# Side-chain replacements in a minibinder against Desac_0267

The target was the bacterial UPF0235 protein Desac_0267.

Target sequence: MEWLLPTRTGYFLRIHVVPGAASNQIMGPHGDRLKIRIAAAPEKGAANKELLNYLAKCLGLPKNRLHLKSGAQDRVKVVEVVGLAPEVQERLQALWPSVSS

Starting binder sequence: SKERRELVRKKMREAMREMTKAVFLARALAAAGKEKEADKIVDKPILDEFARKVDDASERYRKGEMSTEEAVKVFEDLKKDAQKGIEKLKKLQ

Structure prediction before any mutation:
């Protein structure tokens, strides 16, 4: 999956954000990124904060385990998730489970 | 075209797969007490730059600012860089 890259201490999530949505929702793969609708105004700080809050909730992690690595001024973003525990990898893959035939 | 887009995605996946191998080797070396040595080959700045280059090529290609051939070349070079890292990490095992 192109939207998930492991790092030395965790993972990068490669994301396409759609701000101004009515609710937060993971929409699935869109090209090489995970598309996520974010219920926040398009202002970059608001959408970034809400994205991190939403992902922390989805992953069941404290917010200090997630960092915006790139794309503060862009819809295409990279979020770092800190931690190597096996359950973190499982929760990340569960954000959008692989499609079976 | 759909075939061209799929070729670019294939080359991106190949580069990311090789970097994933390098990262897991580096994690194993760190667990074995060789963290400083692994960090010289695959550390946070190197991974940040890899991710930035993937994002840049992917977005320029999507916007029509980079040709299929140019995007493929970028990902092939990233794959080769990751493979060189794998070779260096294997020597530390």

Every structure and binding effect here was predicted by computer, not measured.

## 1. F24->Y

Binder F24, in helix 1, rested against target P6. The predicted effect of tyrosine was positive. Its ring kept the proline contact, and its hydroxyl added a hydrogen bond to target Q89, the likely advantage over phenylalanine. This variant became the template, the best design so far and the basis for further replacements.

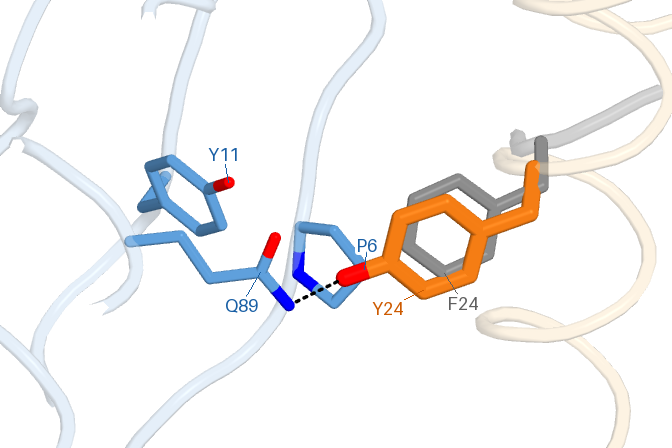
F24->Y is shown beside target P6, Y11 and Q89, with the old side chain gray, the new one orange and target residues blue. The close-ups each come from a single predicted structure, whose polar contacts are dashed; the discussion ignores those that don't recur across predictions.

## 2. M16->W + V54->I + D55->E

Binder M16 touched target E2 and L5, V54 grazed target R14, and D55 formed salt bridges with target R14 and R33. Together the replacements had a strongly negative predicted effect. E55 kept both bridges, but W16 lost target E2 and binder F50 lost target L5. The bulky tryptophan may have disturbed packing there, although it was not tested alone.

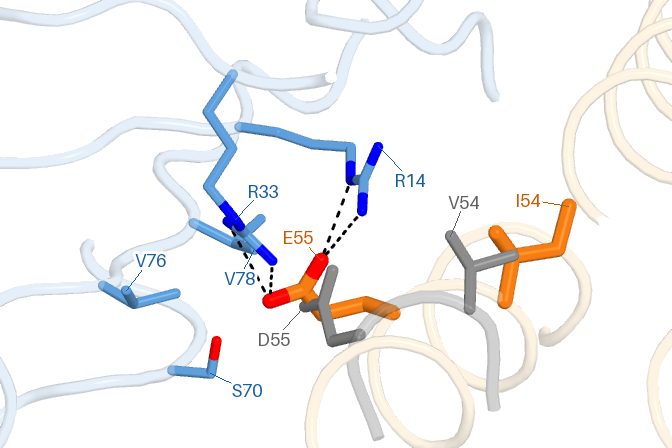
D55->E + V54->I is shown with target R14, R33, S70, V76 and V78.

## 3. E59->Y

In helix 3, binder E59 paired with target R33 and lay against target V76. The predicted effect was negative. Tyrosine found no lasting partner, so the binder probably gave up a useful charge pair for a ring with nowhere to settle.

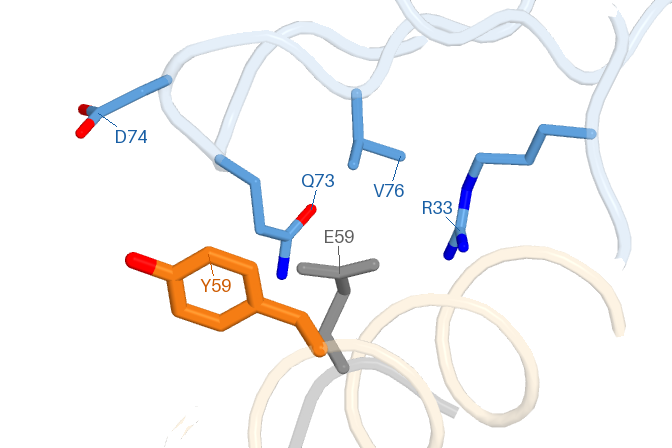
E59->Y appears with target R33, Q73, D74 and V76.

## 4. T20->L + D39->E + D55->R

Binder T20 touched target P6, while D39 paired with target R8 and D55 with target R14 and R33. This combination was strongly negative in prediction, and the binder could not be placed reliably. An arginine facing two target arginines could have been repelled, but no contacts were available to show which replacement was responsible.

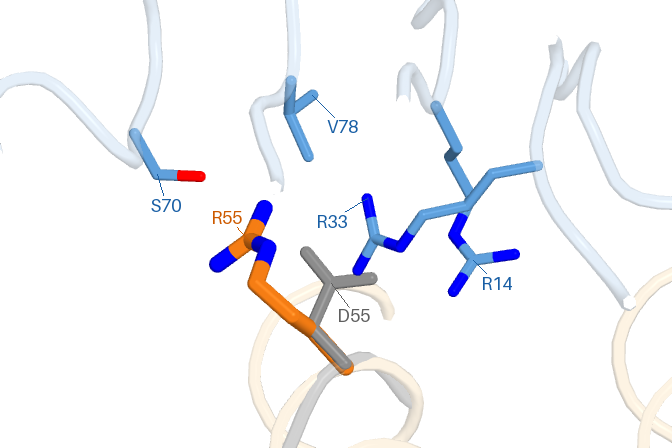
D55->R is overlaid on the template's pose, near target R14, R33, S70 and V78.

## 5. K44->Q + D48->E + S58->I

Along helix 3, binder K44 sat near the similarly charged target K69, D48 formed a salt bridge with that lysine, and S58 hydrogen-bonded to target D32. The predicted effect was positive, and all three replacements entered the template.

Q44 hydrogen-bonded to target T7, T9, E80 and the backbone of R8. The longer E48 kept its bridge and reached target F12, while I58 leaned on target D32. A neutral amide that both donates and accepts hydrogen bonds plausibly suited this polar loop better than lysine, though the trial did not separate the contributions.

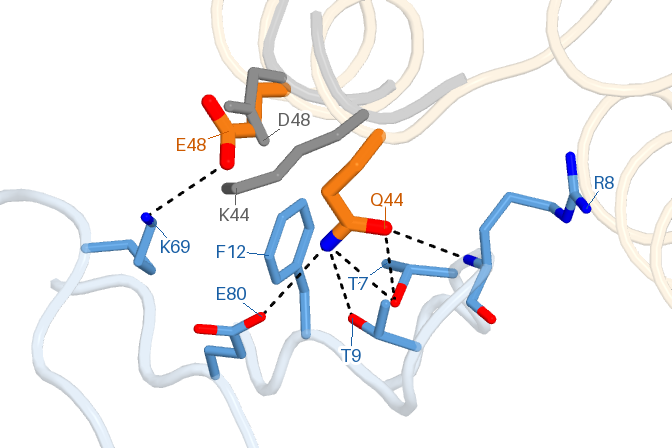
K44->Q + D48->E is shown with target T7, R8, T9, F12, K69 and E80.

## 6. E35->W + Q44->N + R62->N

Binder E35 only brushed target R8, Q44 bonded to the target's T7–T9 loop and E80, and R62 paired with target D32. The predicted effect proved strongly negative, with no dependable binding pose. Asparagine, one carbon shorter than glutamine, may have fallen short of the loop, but the other replacements could also have contributed.

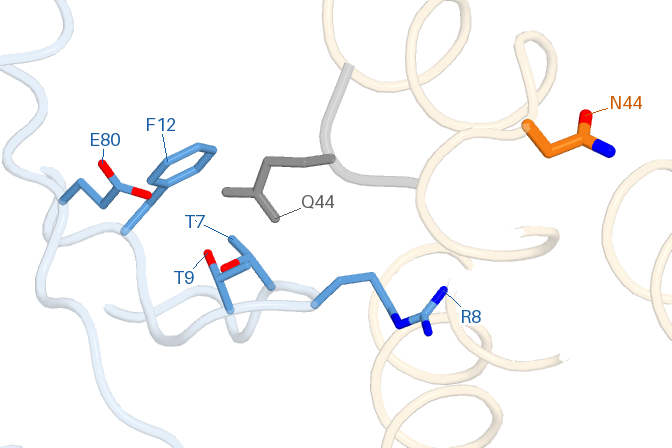
Q44->N is overlaid on the template's pose, with target T7, R8, T9, F12 and E80.

## 7. A38->F + Q44->R

Binder A38 had marginal contact with target R8, beside the loop bonds made by Q44. Replacing both gave a strongly negative predicted effect. F38 settled against target R8, but R44 held no stable contact, and binder V42 lost its backbone hydrogen bond to target R8. The added aromatic packing apparently could not make up for the missing polar contacts.

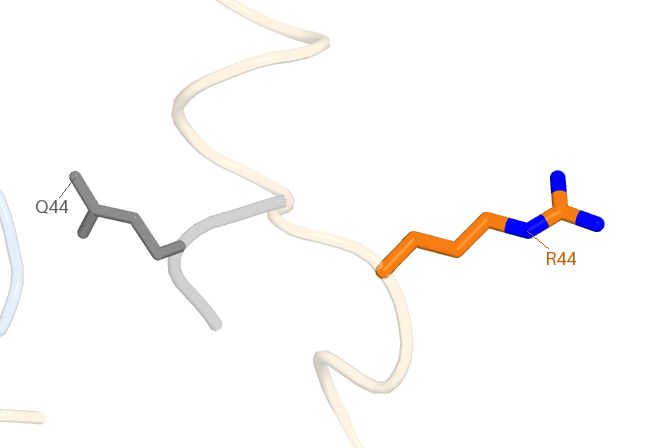
Q44->R is shown with the template laid onto the variant's pose and no target residues drawn.

## 8. Y24->F + Q44->K + E48->D

Binder Y24 contacted target P6 and Q89, Q44 held the target loop, and E48 met target F12 and K69. Restoring their starting residues was predicted to have a strongly negative effect. The Q89 bond, the loop bonds from position 44 and the F12 contact from position 48 all disappeared. K44 paired with target E80 but also neared target K69, probably a poor exchange for glutamine's hydrogen bonds.

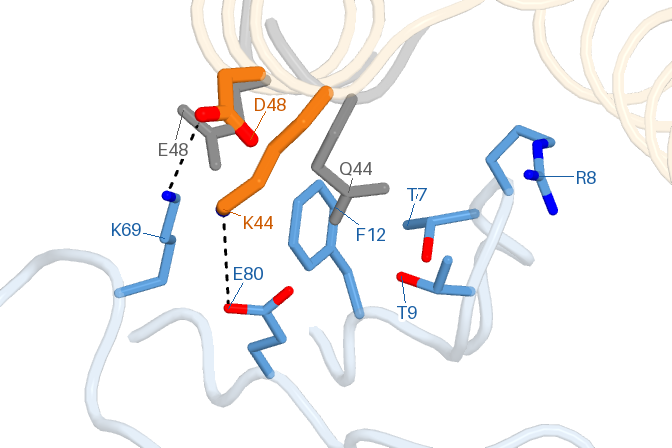
Q44->K + E48->D appears with target T7, R8, T9, F12, K69 and E80.

## 9. Y24->L + Q44->A

Binder Y24 spanned target P6 and Q89, and Q44 linked the target loop with E80. The prediction was strongly negative. Neither new side chain kept a consistent contact, and binder R27 and V42 lost hydrogen bonds to target Y11 and R8, respectively. Since alanine adds neither bulk nor charge, the result suggested that glutamine's bonds themselves mattered, although L24 could have shared the blame.

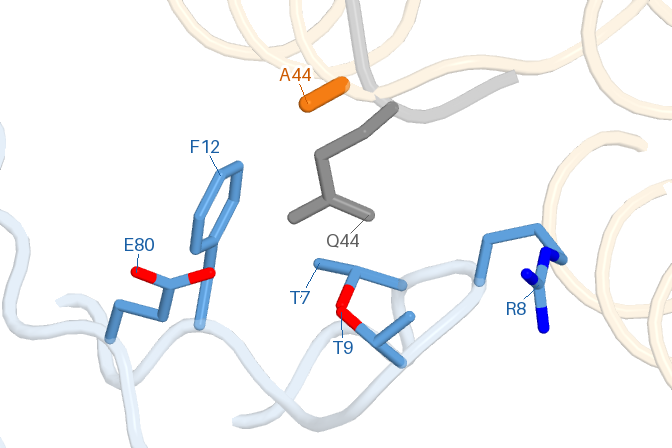
Q44->A is shown with target T7, R8, T9, F12 and E80.

## 10. M12->L

Binder M12, in helix 1, lay against target E2 and D32. The predicted effect was essentially neutral, and the template kept methionine. Leucine touched the same residues, so a similar nonpolar side chain seemed sufficient, even though binder R9 lost its bonds to target E2 and G31.

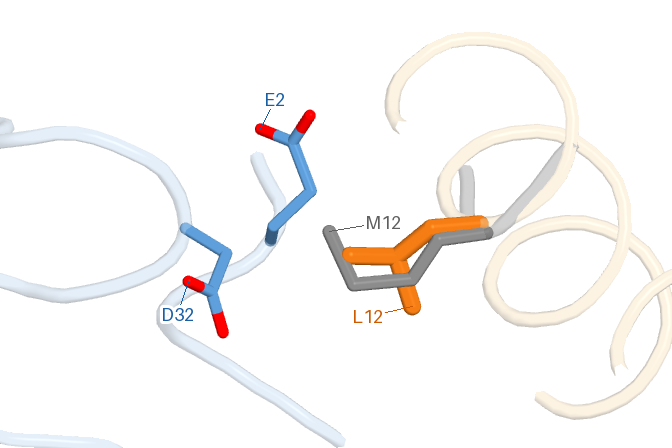
M12->L is shown beside target E2 and D32.

## 11. R13->H + R27->W + Q44->W

Binder R13 formed a salt bridge with target E2. R27 hydrogen-bonded to target Y11 and the backbone of T7 and G10, and touched target L84, while Q44 engaged the same loop. A strongly negative predicted effect followed, without a trustworthy pose. Two large indoles probably could not reproduce the loop bonds, though the cause remained unresolved.

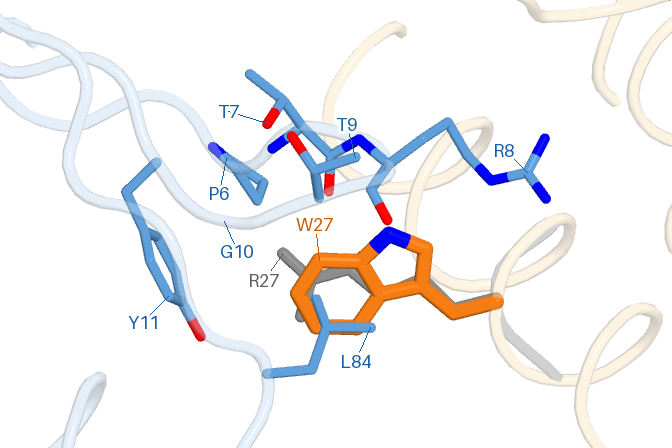
R27->W is overlaid on the template's pose, with target P6 through Y11 and L84.

## 12. V23->F + R27->W

Binder V23 nestled against target P6 and T7, one helical turn from R27 and its bonds to the target backbone. The pair's predicted effect was strongly negative, and the binder's position became uncertain. Crowding by the rings or loss of arginine's hydrogen bonds could each have explained this.

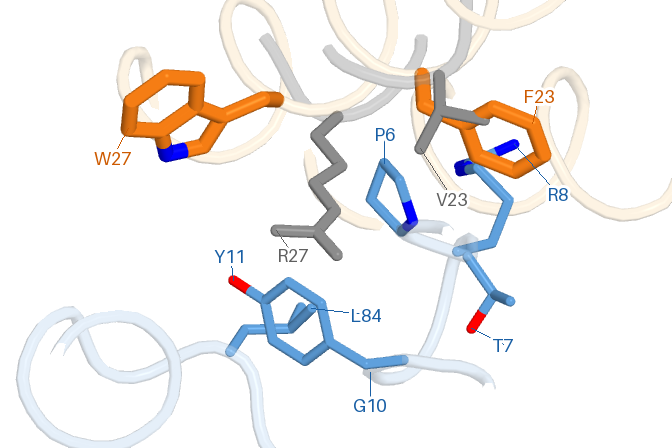
R27->W + V23->F is overlaid on the template's pose, with target P6, T7, R8, G10, Y11 and L84.

## 13. L47->V + R62->K

Binder L47 touched target T7 and R8, and R62 paired with target D32 close to the positive target R33. The predicted effect came out positive, and both replacements joined the template. V47 touched only T7, while K62 kept arginine's neighbors. The contacts did not explain the gain, though a smaller residue may have fitted more easily beside the loop.

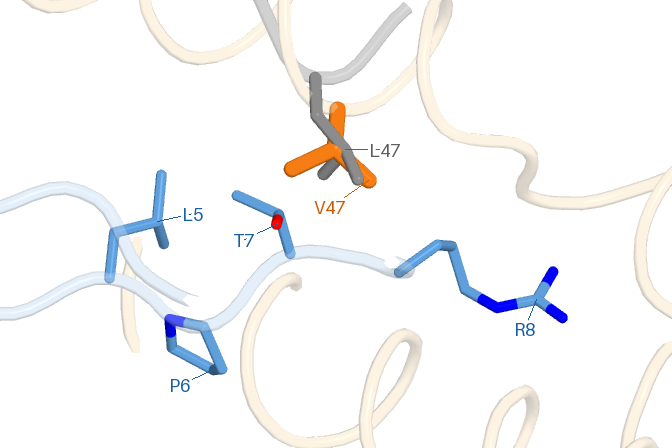
L47->V appears with target L5, P6, T7 and R8.

## 14. A26->W

Binder A26, in helix 1, sat against target R8. Tryptophan had a negative predicted effect. It still touched R8, but binder V42 lost its backbone bond to that residue and Q44 lost its bonds to target T9. The extra bulk probably shifted the loop against the binder.

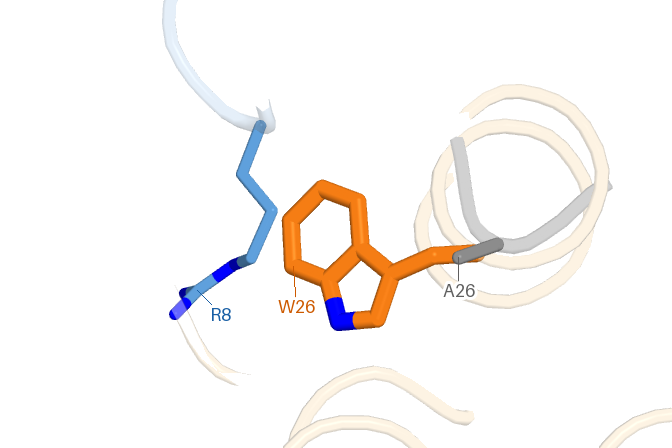
A26->W is shown beside target R8.

## 15. D43->L + F50->W

D43, in a binder loop, skimmed target R8, and binder F50 rested on target L5. For this pair the prediction was strongly negative. L43 gained contact with R8, but W50 left L5, and binder A26, V42 and Q44 each lost a contact with the target loop. Either the lost hydrophobic packing or the disturbed loop could have been responsible.

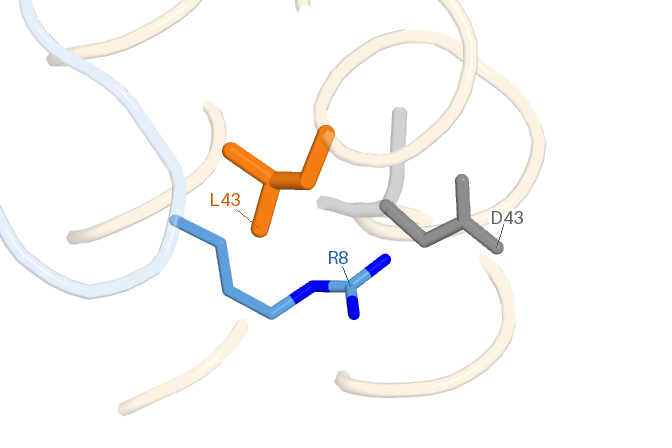
D43->L is shown beside target R8.

## 16. T20->F + R27->M + I58->R

Binder T20 touched target P6, R27 bonded to target T7, G10 and Y11, and I58 lay at the fringe of target R14 and D32. The combined predicted effect was strongly negative. M27 touched target R8 and L84 but made none of arginine's hydrogen bonds, and binder M16 and F50 came off target L5. These losses apparently outweighed a new salt bridge from R58 to target D32.

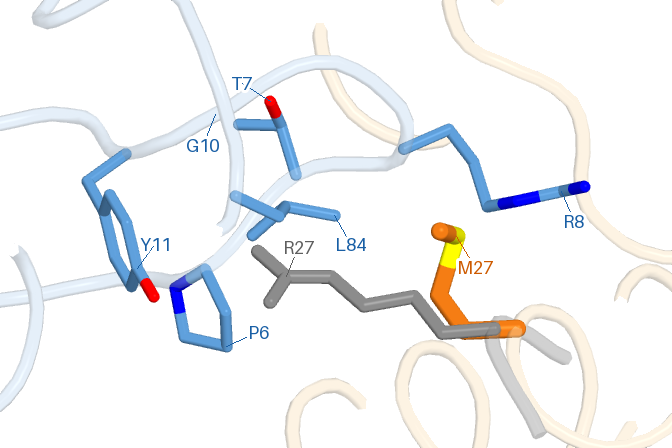
R27->M appears with target P6, T7, R8, G10, Y11 and L84.

## 17. D55->G

Binder D55 bridged to target R14 and R33. The predicted effect was roughly neutral, leaving the template unchanged. Glycine scarcely reached either arginine, while binder I58 regained contact with target D32. The bridges may have contributed little overall, as often happens when charges are also well solvated by water.

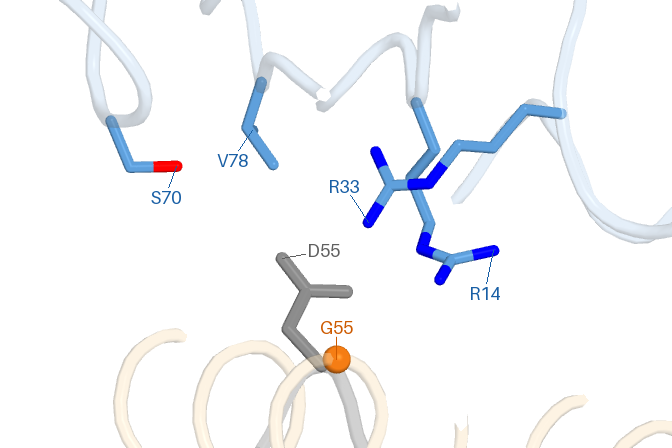
D55->G is shown with target R14, R33, S70 and V78.

## 18. Y24->T + E48->D

Binder Y24 touched target P6 and Q89, and E48 contacted target F12 and K69 near the negative target E80. The prediction was about neutral, so the template stayed. T24 had no persistent partner, and D48 kept only the K69 bridge. Less repulsion from E80 may have offset the losses, or those contacts were dispensable here. This pointed to position 44 as the likelier main cause in trials 8 and 9.

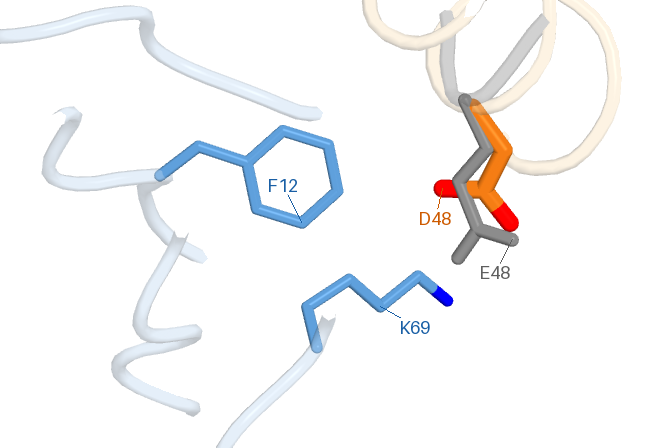
E48->D is shown beside target F12 and K69.

## The final design and what the predictions favor

The best design carried F24->Y + K44->Q + L47->V + D48->E + S58->I + R62->K, from trials 1, 5 and 13. Its predicted binding was far better than that of the starting design, and its interface was modelled with confidence.

Final binder sequence: SKERRELVRKKMREAMREMTKAVYLARALAAAGKEKEADKIVDQPIVEEFARKVDDAIERYKKGEMSTEEAVKVFEDLKKDAQKGIEKLKKLQ

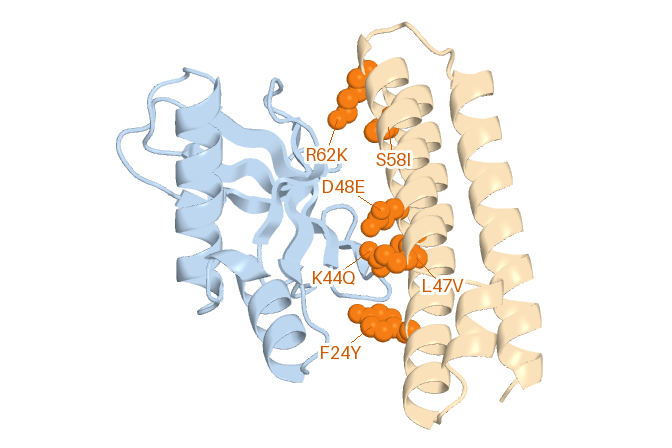
The final complex is shown with the target pale blue, the binder pale orange and side chains that differ from the start as orange spheres.

Above all, the predictions favored hydrogen bonds to the target's T7–G10 loop, supplied by glutamine at binder position 44 and arginine at 27. Every variant that replaced either fared far worse, although each also carried other replacements. Around the loop, they favored compact binder residues, namely V23, A26 and V47, with M16 and F50 covering target L5. Tyrosine at 24 did better than phenylalanine but did not appear essential.

Charge pairs seemed unequal in value. An acid at binder position 59, facing target R33, was preferred to tyrosine, whereas the acid at 55 could be removed at little predicted cost. Position 12 accepted methionine or leucine. The predictions argued against adding large aromatic rings beside the loop or target L5, against trading loop hydrogen bonds for simple packing and, less certainly, against placing a positive charge opposite target R14 and R33.